Substitutions in a minibinder against a thioesterase domain-containing protein

The target is a thioesterase domain-containing protein from Agaricomycetes.

Target sequence: MAKASEIAGNASDDVKAAFRDLSMWFSRDGKPRGFAASVGARISVDEVSILKKAEEPTREEARLVCSLEVTEDMLNGAGSMHGGCSAYLIDFCSSLALSAHSAHAYGSPVFMVSQALNVVYHSPAVLGDRIRIVNTSIALGARASSARTEIWNDTHHRLVASGVHIKMQPSPPKTKL

Starting binder sequence: MKKKISKLFLQLLALAFLDDGDEQRIKTDDGSATIKIYDDDDGNRYVEVKYDDGEIEVFRLRN

The two are predicted to dock like this:
């Protein structure tokens, strides 16, 4: 994609601007950077919304929708999207939803590290399939946050994987003594 | 200013991918700059943004 698409949803322009082009996160000085950079650089954020929770309308949730095409570097030996790739997409994309929520709620993102990732694999995705990764923040706490994700196959209209991601505040840097 | 890189983008980039002493060139549709990460003695981390026109911004990353 030569330029970022307009992001759907009701999030502010400032929040949406952060997600218009993720490729800069996965390269530095023209070289790939970070785990799964070839996959991460291709993730498109298509929607960022701040919604009221249906079960408790005085509280909010962030919805962040990503998409990408399944390419050869995402496949297992049998020609289906690797379960580790699904886990990576859930891990990474759910974190974007939490970042969008914290930016909305607090005016800045809060960095957290993964404590738990639960993934259920439902059906395959194969080379050339278009997948849609739907992320919703569950809870945004001071020391812990959680989000849920569903990966949908938009080519075949099936649920590929789902998961819950628990993130925690990192330990303070250990000082000498 | 419509020529500034999103602060949220810079915060997320720095939090996820950069460490003390790192420097990176950033080119986006909203502007181009060099960013530099540094820590103070209390462990606070800062982002210095030097735009191509010479304008400099500094902000603290939230812990």
């Amino acid at each position: 994609m030569a330029k970022a698409s307009e992001i759907a949803g009701n999030a502010s322009d400032d929040v949406k601007a952060a997600f218009r082009d993720l490729s800069m996160w996965f390269s530095r000085d023209g070289k790939p950077r970070g785990f799964a950079a070839s996959v991460g650089a291709r993730i498109s954020v298509d929607e960022v919304s701040i919604l009221k929770k249906a079960e408790e309308p005085t509280r909010e949730e962030a919805r962040l929708v990503c998409s990408l095409e399944v390419t050869e570097d995402m496949l297992n030996g049998a020609g289906s999207m690797h379960g580790g790739c699904s886990a990576y997409l859930i891990d990474f994309c759910s974190s974007l939803a939490l970042s969008a929520h914290s930016a909305h709620a607090y005016g800045s993102p809060v960095f957290m590290v993964s404590q738990a990732l639960n993934v259920v694999y439902h059906s395959p995705a194969v080379l050339g399939d278009r997948i849609r990764i739907v992320n919703t923040s569950i809870a945004l706490g001071a020391r812990a946050s959680s989000a849920r994700t569903e990966i949908w196959n938009d080519t075949h209209h099936r649920l590929v994987a789902s998961g819950v991601h628990i993130k925690m505040q990192p330990s303070p840097p250990k000082t000498k003594l | 200013m419509k020529k500034k890189i999103s602060k949220l983008f810079l915060q997320l980039l720095a939090l996820a991918f950069l460490d003390d002493g790192d420097e990176q060139r950033i080119k986006t549709d909203d502007g181009s700059a060099t960013i530099k990460i540094y820590d103070d003695d209390d462990g606070n981390r800062y982002v210095e943004v030097k735009y191509d026109d010479g304008e400099i911004e500094v902000f603290r990353l939230r812990n």

All structures and binding effects described here are computed predictions, not experimental measurements.

1. The candidate E23D+R62F scores below the starting design, which remains the template. Binder D23 keeps the backbone hydrogen bond that E23 makes to target R28 and adds a salt bridge to it, while F62, like the arginine it replaces, only grazes target S108. These contacts do not explain the drop, and either substitution could be responsible.

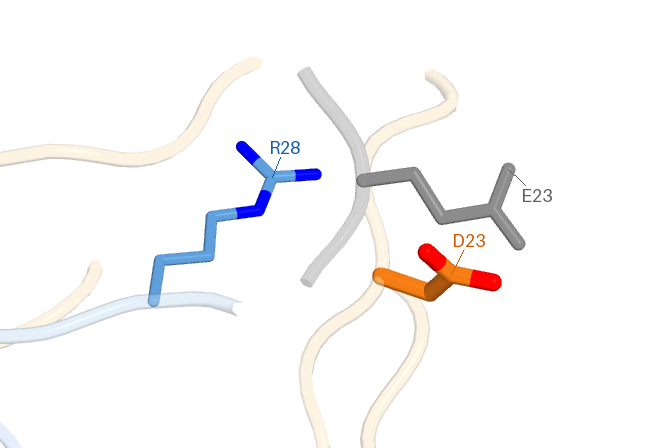
E23D beside target R28, with the old side chain in gray, the new one in orange and the target in blue. Throughout, dashed lines are the polar contacts of just the one model drawn; the text follows the consensus of the predictions, so the two can differ.

2. D29E is predicted to boost binding and is carried forward. In this binder loop, aspartate has no lasting contact with the target, whereas glutamate lies against target R20 and forms a salt bridge with it. The charge is unchanged, so the extra methylene probably supplies the necessary reach.

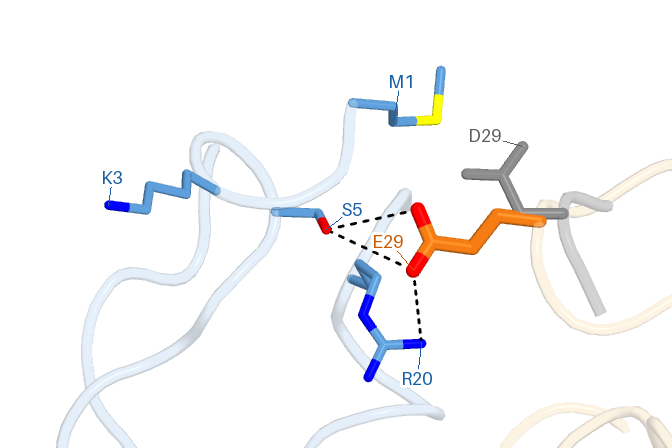
D29E with target M1, K3, S5 and R20.

3. L8F+Q24R+E29W is computed to be unfavorable relative to the new template. On the binder helix, L8 sits in a hydrophobic patch formed by target V15, A18, F19, A103 and P109, and phenylalanine extends those contacts to D14 and S99. On the binder strand, R24 gives up the hydrogen bonds of glutamine, including one to target R33, and puts a positive charge near target R28. Binder W29 loses the salt bridge to target R20. The electrostatic costs plausibly outweigh any extra packing.

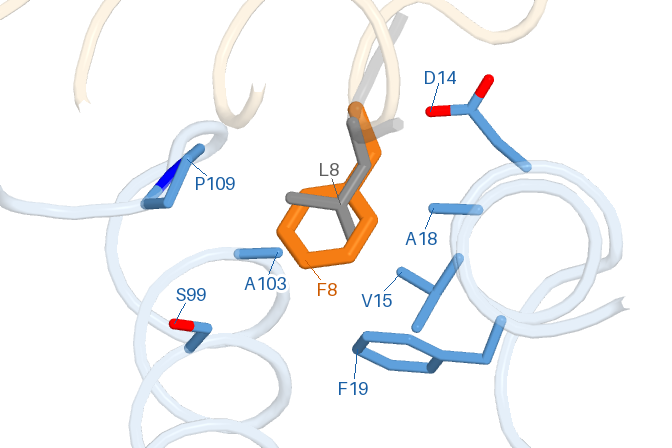
L8F among target D14, V15, A18, F19, S99, A103 and P109.

4. L8A+D20Q scores far below the template. The binder cannot be placed reliably on the target, so there are no new contacts to read. Binder D20 has no persistent partner in the template, which makes stripping the leucine out of the hydrophobic patch the likelier cause, though the substitutions are not separated.

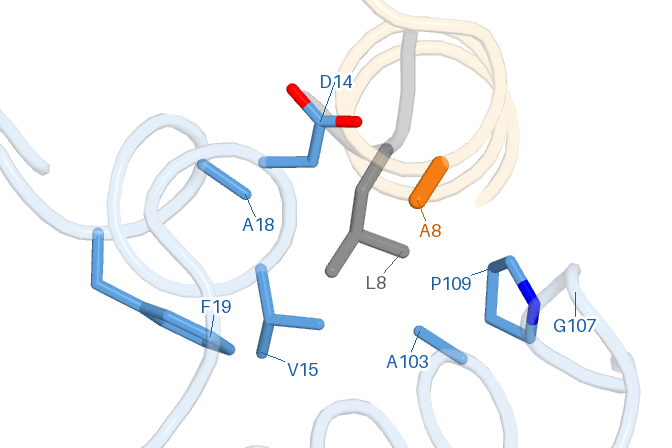
L8A with the target patch around V15, A18, F19, A103 and P109.

5. With L8V+F17H, the binder is predicted to bind much more weakly. Valine stays in the patch but no longer reaches target F19. Binder F17 normally rests against target W25 and R33; histidine hydrogen-bonds to both, while binder Q24 loses its own bond to R33. The new polar contacts seem a poor exchange for nonpolar surface at one or both positions.

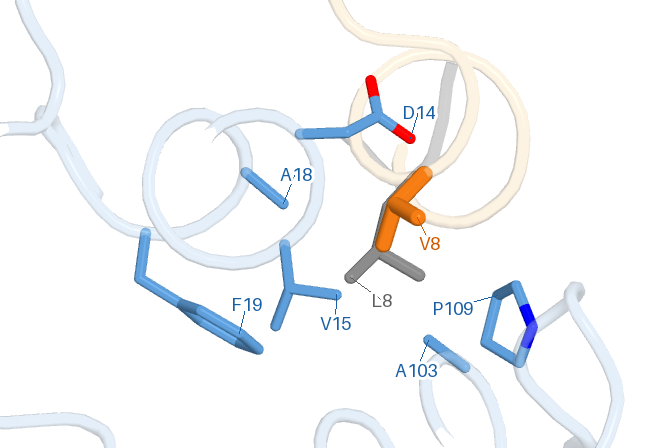
L8V with target D14, V15, A18, F19, A103 and P109.

6. F17D alone is expected to hurt binding severely. No dependable bound arrangement emerges for this candidate. Aspartate might look like a partner for target R33, but it removes the ring that lies against target W25, and partly burying a carboxylate is costly. This position probably needs a large nonpolar face.

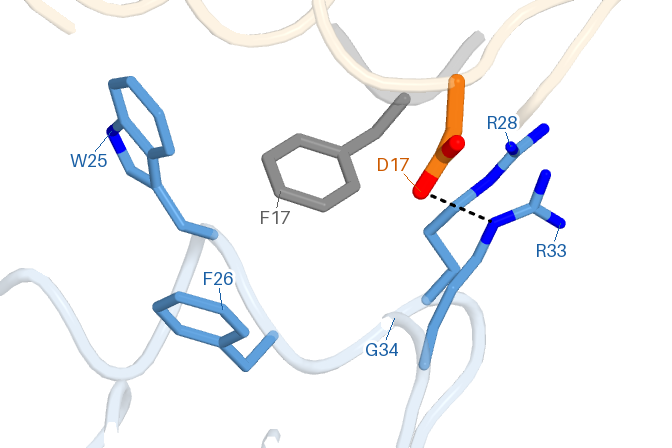
F17D with target W25, F26, R28, R33 and G34.

7. A16F+Q24E is predicted to bind more tightly and becomes the template. Binder E24 trades the hydrogen bonds of glutamine for salt bridges with target R28 and R33, a natural match for this basic part of the surface. Binder F16 brushes target F92, S95, L96 and S99, where alanine has no regular contact, and the neighboring F17 now also meets target G34. The charge pairing is the more obvious explanation, but both substitutions may contribute.

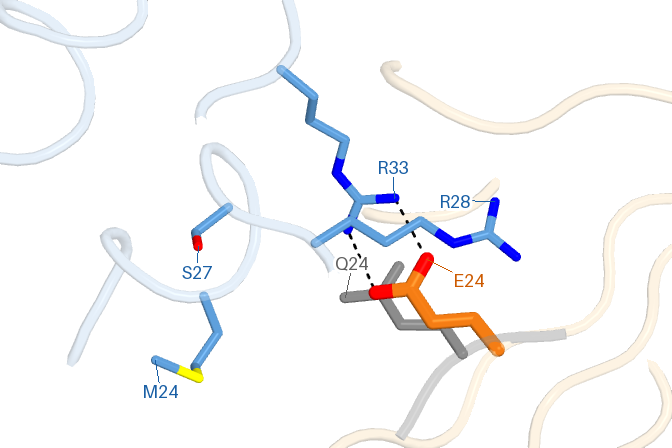
Q24E with target M24, S27, R28 and R33.

8. L8M+F16K+E23H is computed to be strongly unfavorable. Methionine still occupies the hydrophobic patch, and binder H23 retains the backbone hydrogen bond to target R28. Binder K16, however, replaces a nonpolar ring with a positive charge close to target K167, and binder F17 loses contact with target G34. Repulsion is a reasonable suspect, as is the loss of the acid at position 23.

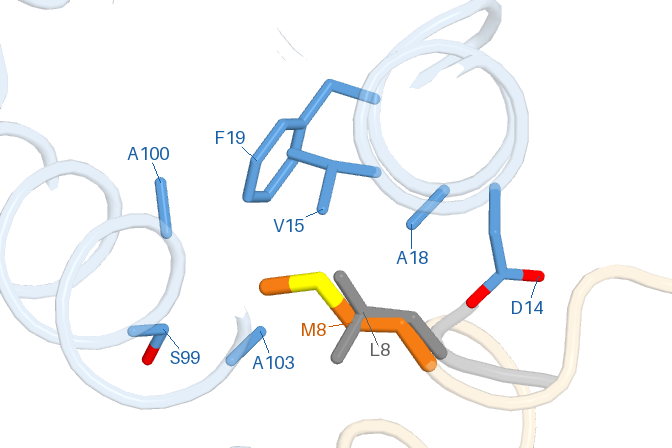
L8M among target D14, V15, A18, F19, S99, A100 and A103.

9. The single substitution E24R is predicted to diminish binding. Arginine hydrogen-bonds to the backbone of target M24 and S27, but the salt bridges to R28 and R33 are gone. Binder F17 also loses its contacts with target R33 and G34, and binder E23 its bond to target R28. This suggests that the glutamate both complements the arginines and helps position them for other contacts.

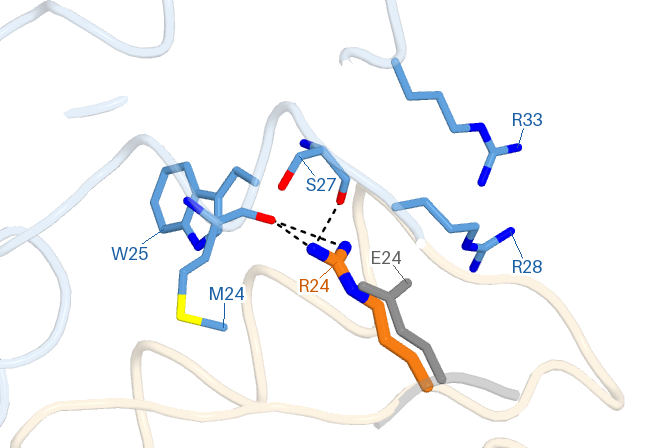
E24R with target M24, W25, S27, R28 and R33.

10. The candidate L13W+T28F scores far below the template. Binder W13 keeps the leucine's contact with target W25, hydrogen-bonds to its backbone and reaches target R28, while binder F28 skims target M24 much as threonine does. Meanwhile, binder F17 parts from target R33 and G34, and the backbone bond from binder E23 to target R28 disappears. The bulky indole may be crowding the arginine region, although an effect of T28F cannot be excluded.

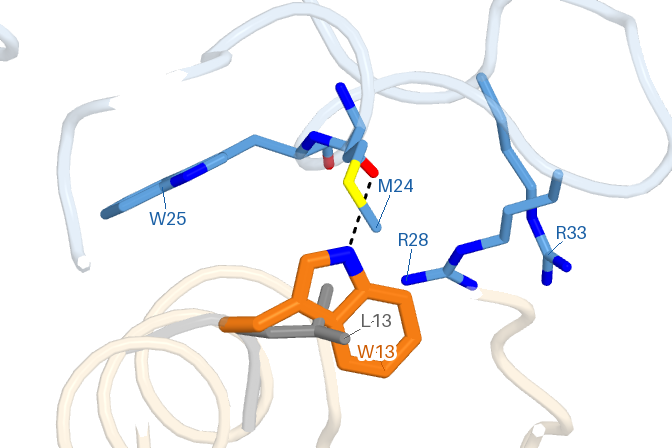
L13W with target M24, W25, R28 and R33.

11. Q11G+F17W+R62F is expected to hurt binding greatly. Glycine gives up most of the glutamine's contact with target P109 and may destabilize the binder helix. Binder W17 stays against target W25, R33 and G34 and bonds to the W25 backbone, but loses target F26, and binder L13 comes off W25. Binder F62 makes only glancing contacts around target F111. A weakened helix or an oversized ring could each account for the result.

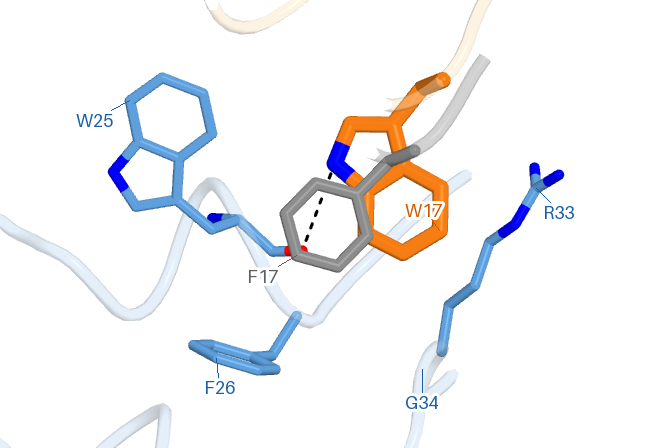
F17W with target W25, F26, R33 and G34.

12. S6N+L8I+L13I is computed to be favorable, and all three substitutions enter the template. Binder N6 exchanges the serine's contact with target A17 for a hydrogen bond to the backbone of target D14. Binder I8 keeps target V15, A18, A103 and P109 and adds D14, while I13 remains against target W25. Binder T28 also settles onto target M24. This looks like a refinement of fit with the hydrophobic character preserved, and no one substitution can be credited.

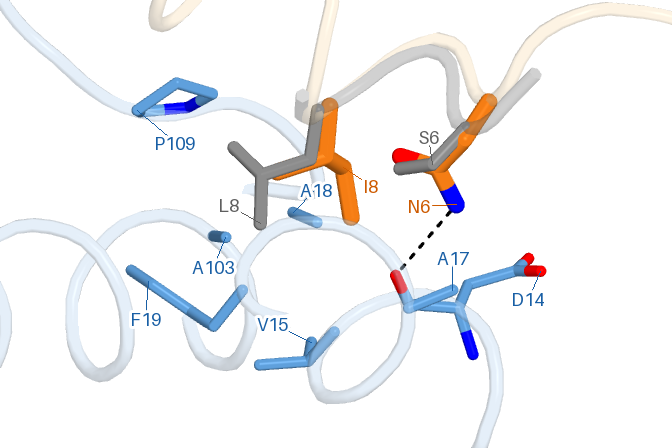
L8I and S6N with target D14, V15, A17, A18, F19, A103 and P109.

13. K27T scores about level with the template and is not kept. Lysine and threonine both make only marginal contact with target M24, so this strand side chain appears to contribute little. A new backbone hydrogen bond from binder N63 to target Q169 brings no evident benefit.

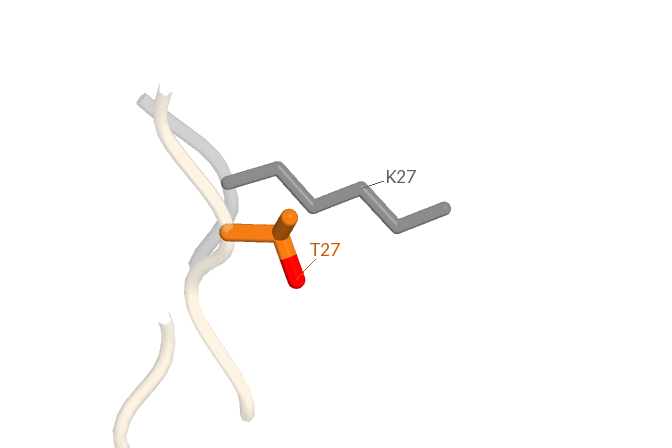
K27T, with no target residue near enough to be drawn.

14. Q11L leaves predicted binding essentially unchanged, so the template keeps glutamine. Both side chains lean on target P109, suggesting that this contact needs some aliphatic surface and has little use for the amide.

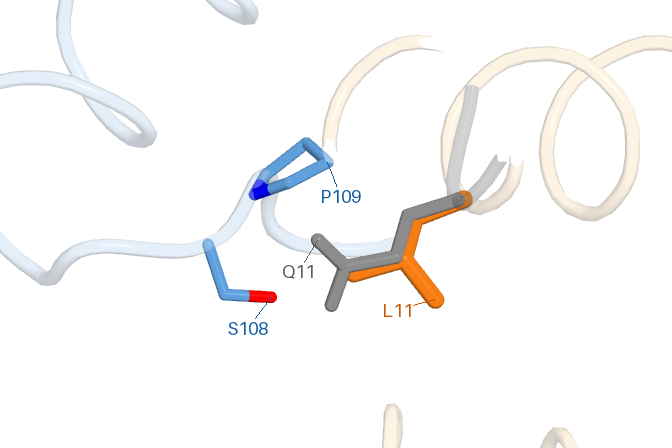
Q11L beside target S108 and P109.

15. I8Y+F16W+E24S is predicted to bind more weakly than the template. Tyrosine gains target G107 but loses A18. Binder F16, which in this template rests against target W25, F92 and S95, gives way to a tryptophan that drops S95 and adds target F26 and F111. Serine cannot form the salt bridges to target R28 and R33. Binder F9 also loses target A18 and W25, and binder L15 loses target P109, so the larger rings may unseat the helix on top of the lost charge pairing.

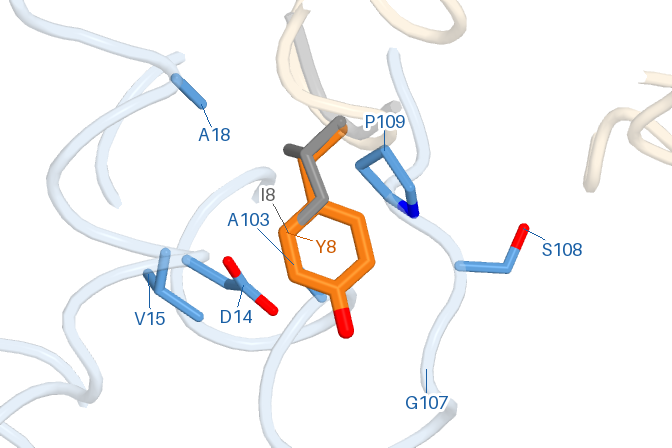
I8Y with target D14, V15, A18, A103, G107, S108 and P109.

16. E23G is predicted to diminish binding sharply. The backbone hydrogen bond to target R28 disappears, leaving only a faint contact. Glycine has the backbone atoms to make that bond, so the effect is probably indirect: its flexibility may loosen the binder strand, and it also removes a negative charge near the target's arginines.

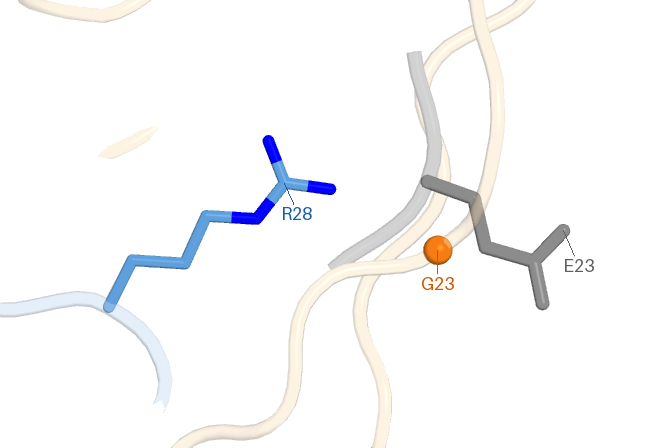
E23G beside target R28.

The best design is candidate 12, which carries S6N+L8I+L13I+A16F+Q24E+D29E. It scores far above the starting design, and its interface is predicted with confidence.

Final binder sequence: MKKKINKIFLQLIALFFLDDGDEERIKTEDGSATIKIYDDDDGNRYVEVKYDDGEIEVFRLRN

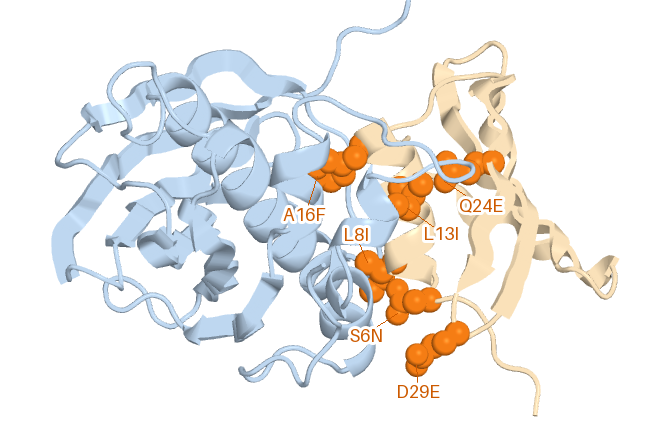
The whole final complex, with the target in pale blue, the binder in pale orange and the side chains that differ from the start as orange spheres.

Against this target, the predictions favor a binder helix with a hydrophobic face next to an acidic strand. On the helix, isoleucine or leucine at position 8 suits the patch around target V15, A18, A103 and P109, although the alternatives appear only alongside other substitutions. Binder F9, L12, I13, F16 and F17 surround target W25, and binder L15 covers target P109 and F111. Phenylalanine is preferred at 17, since every candidate that replaces it scores far lower.

On the strand, the predictions favor glutamate at 24 to pair with target R28 and R33, and keeping E23, whose backbone bonds to R28. In the loops, binder N6 offers a hydrogen bond to the target D14 backbone, and glutamate is preferred to aspartate at 29, though its salt bridge to target R20 is not among the final model's main contacts. Binder position 11 tolerates leucine, and 27 tolerates threonine. The binder changes to avoid, with less certainty where they come in combination, are positive charge at 16 or 24, aspartate at 17, glycine at 11 or 23, small side chains at 8, and bulky aromatics at 8 or 13, even when they add contacts.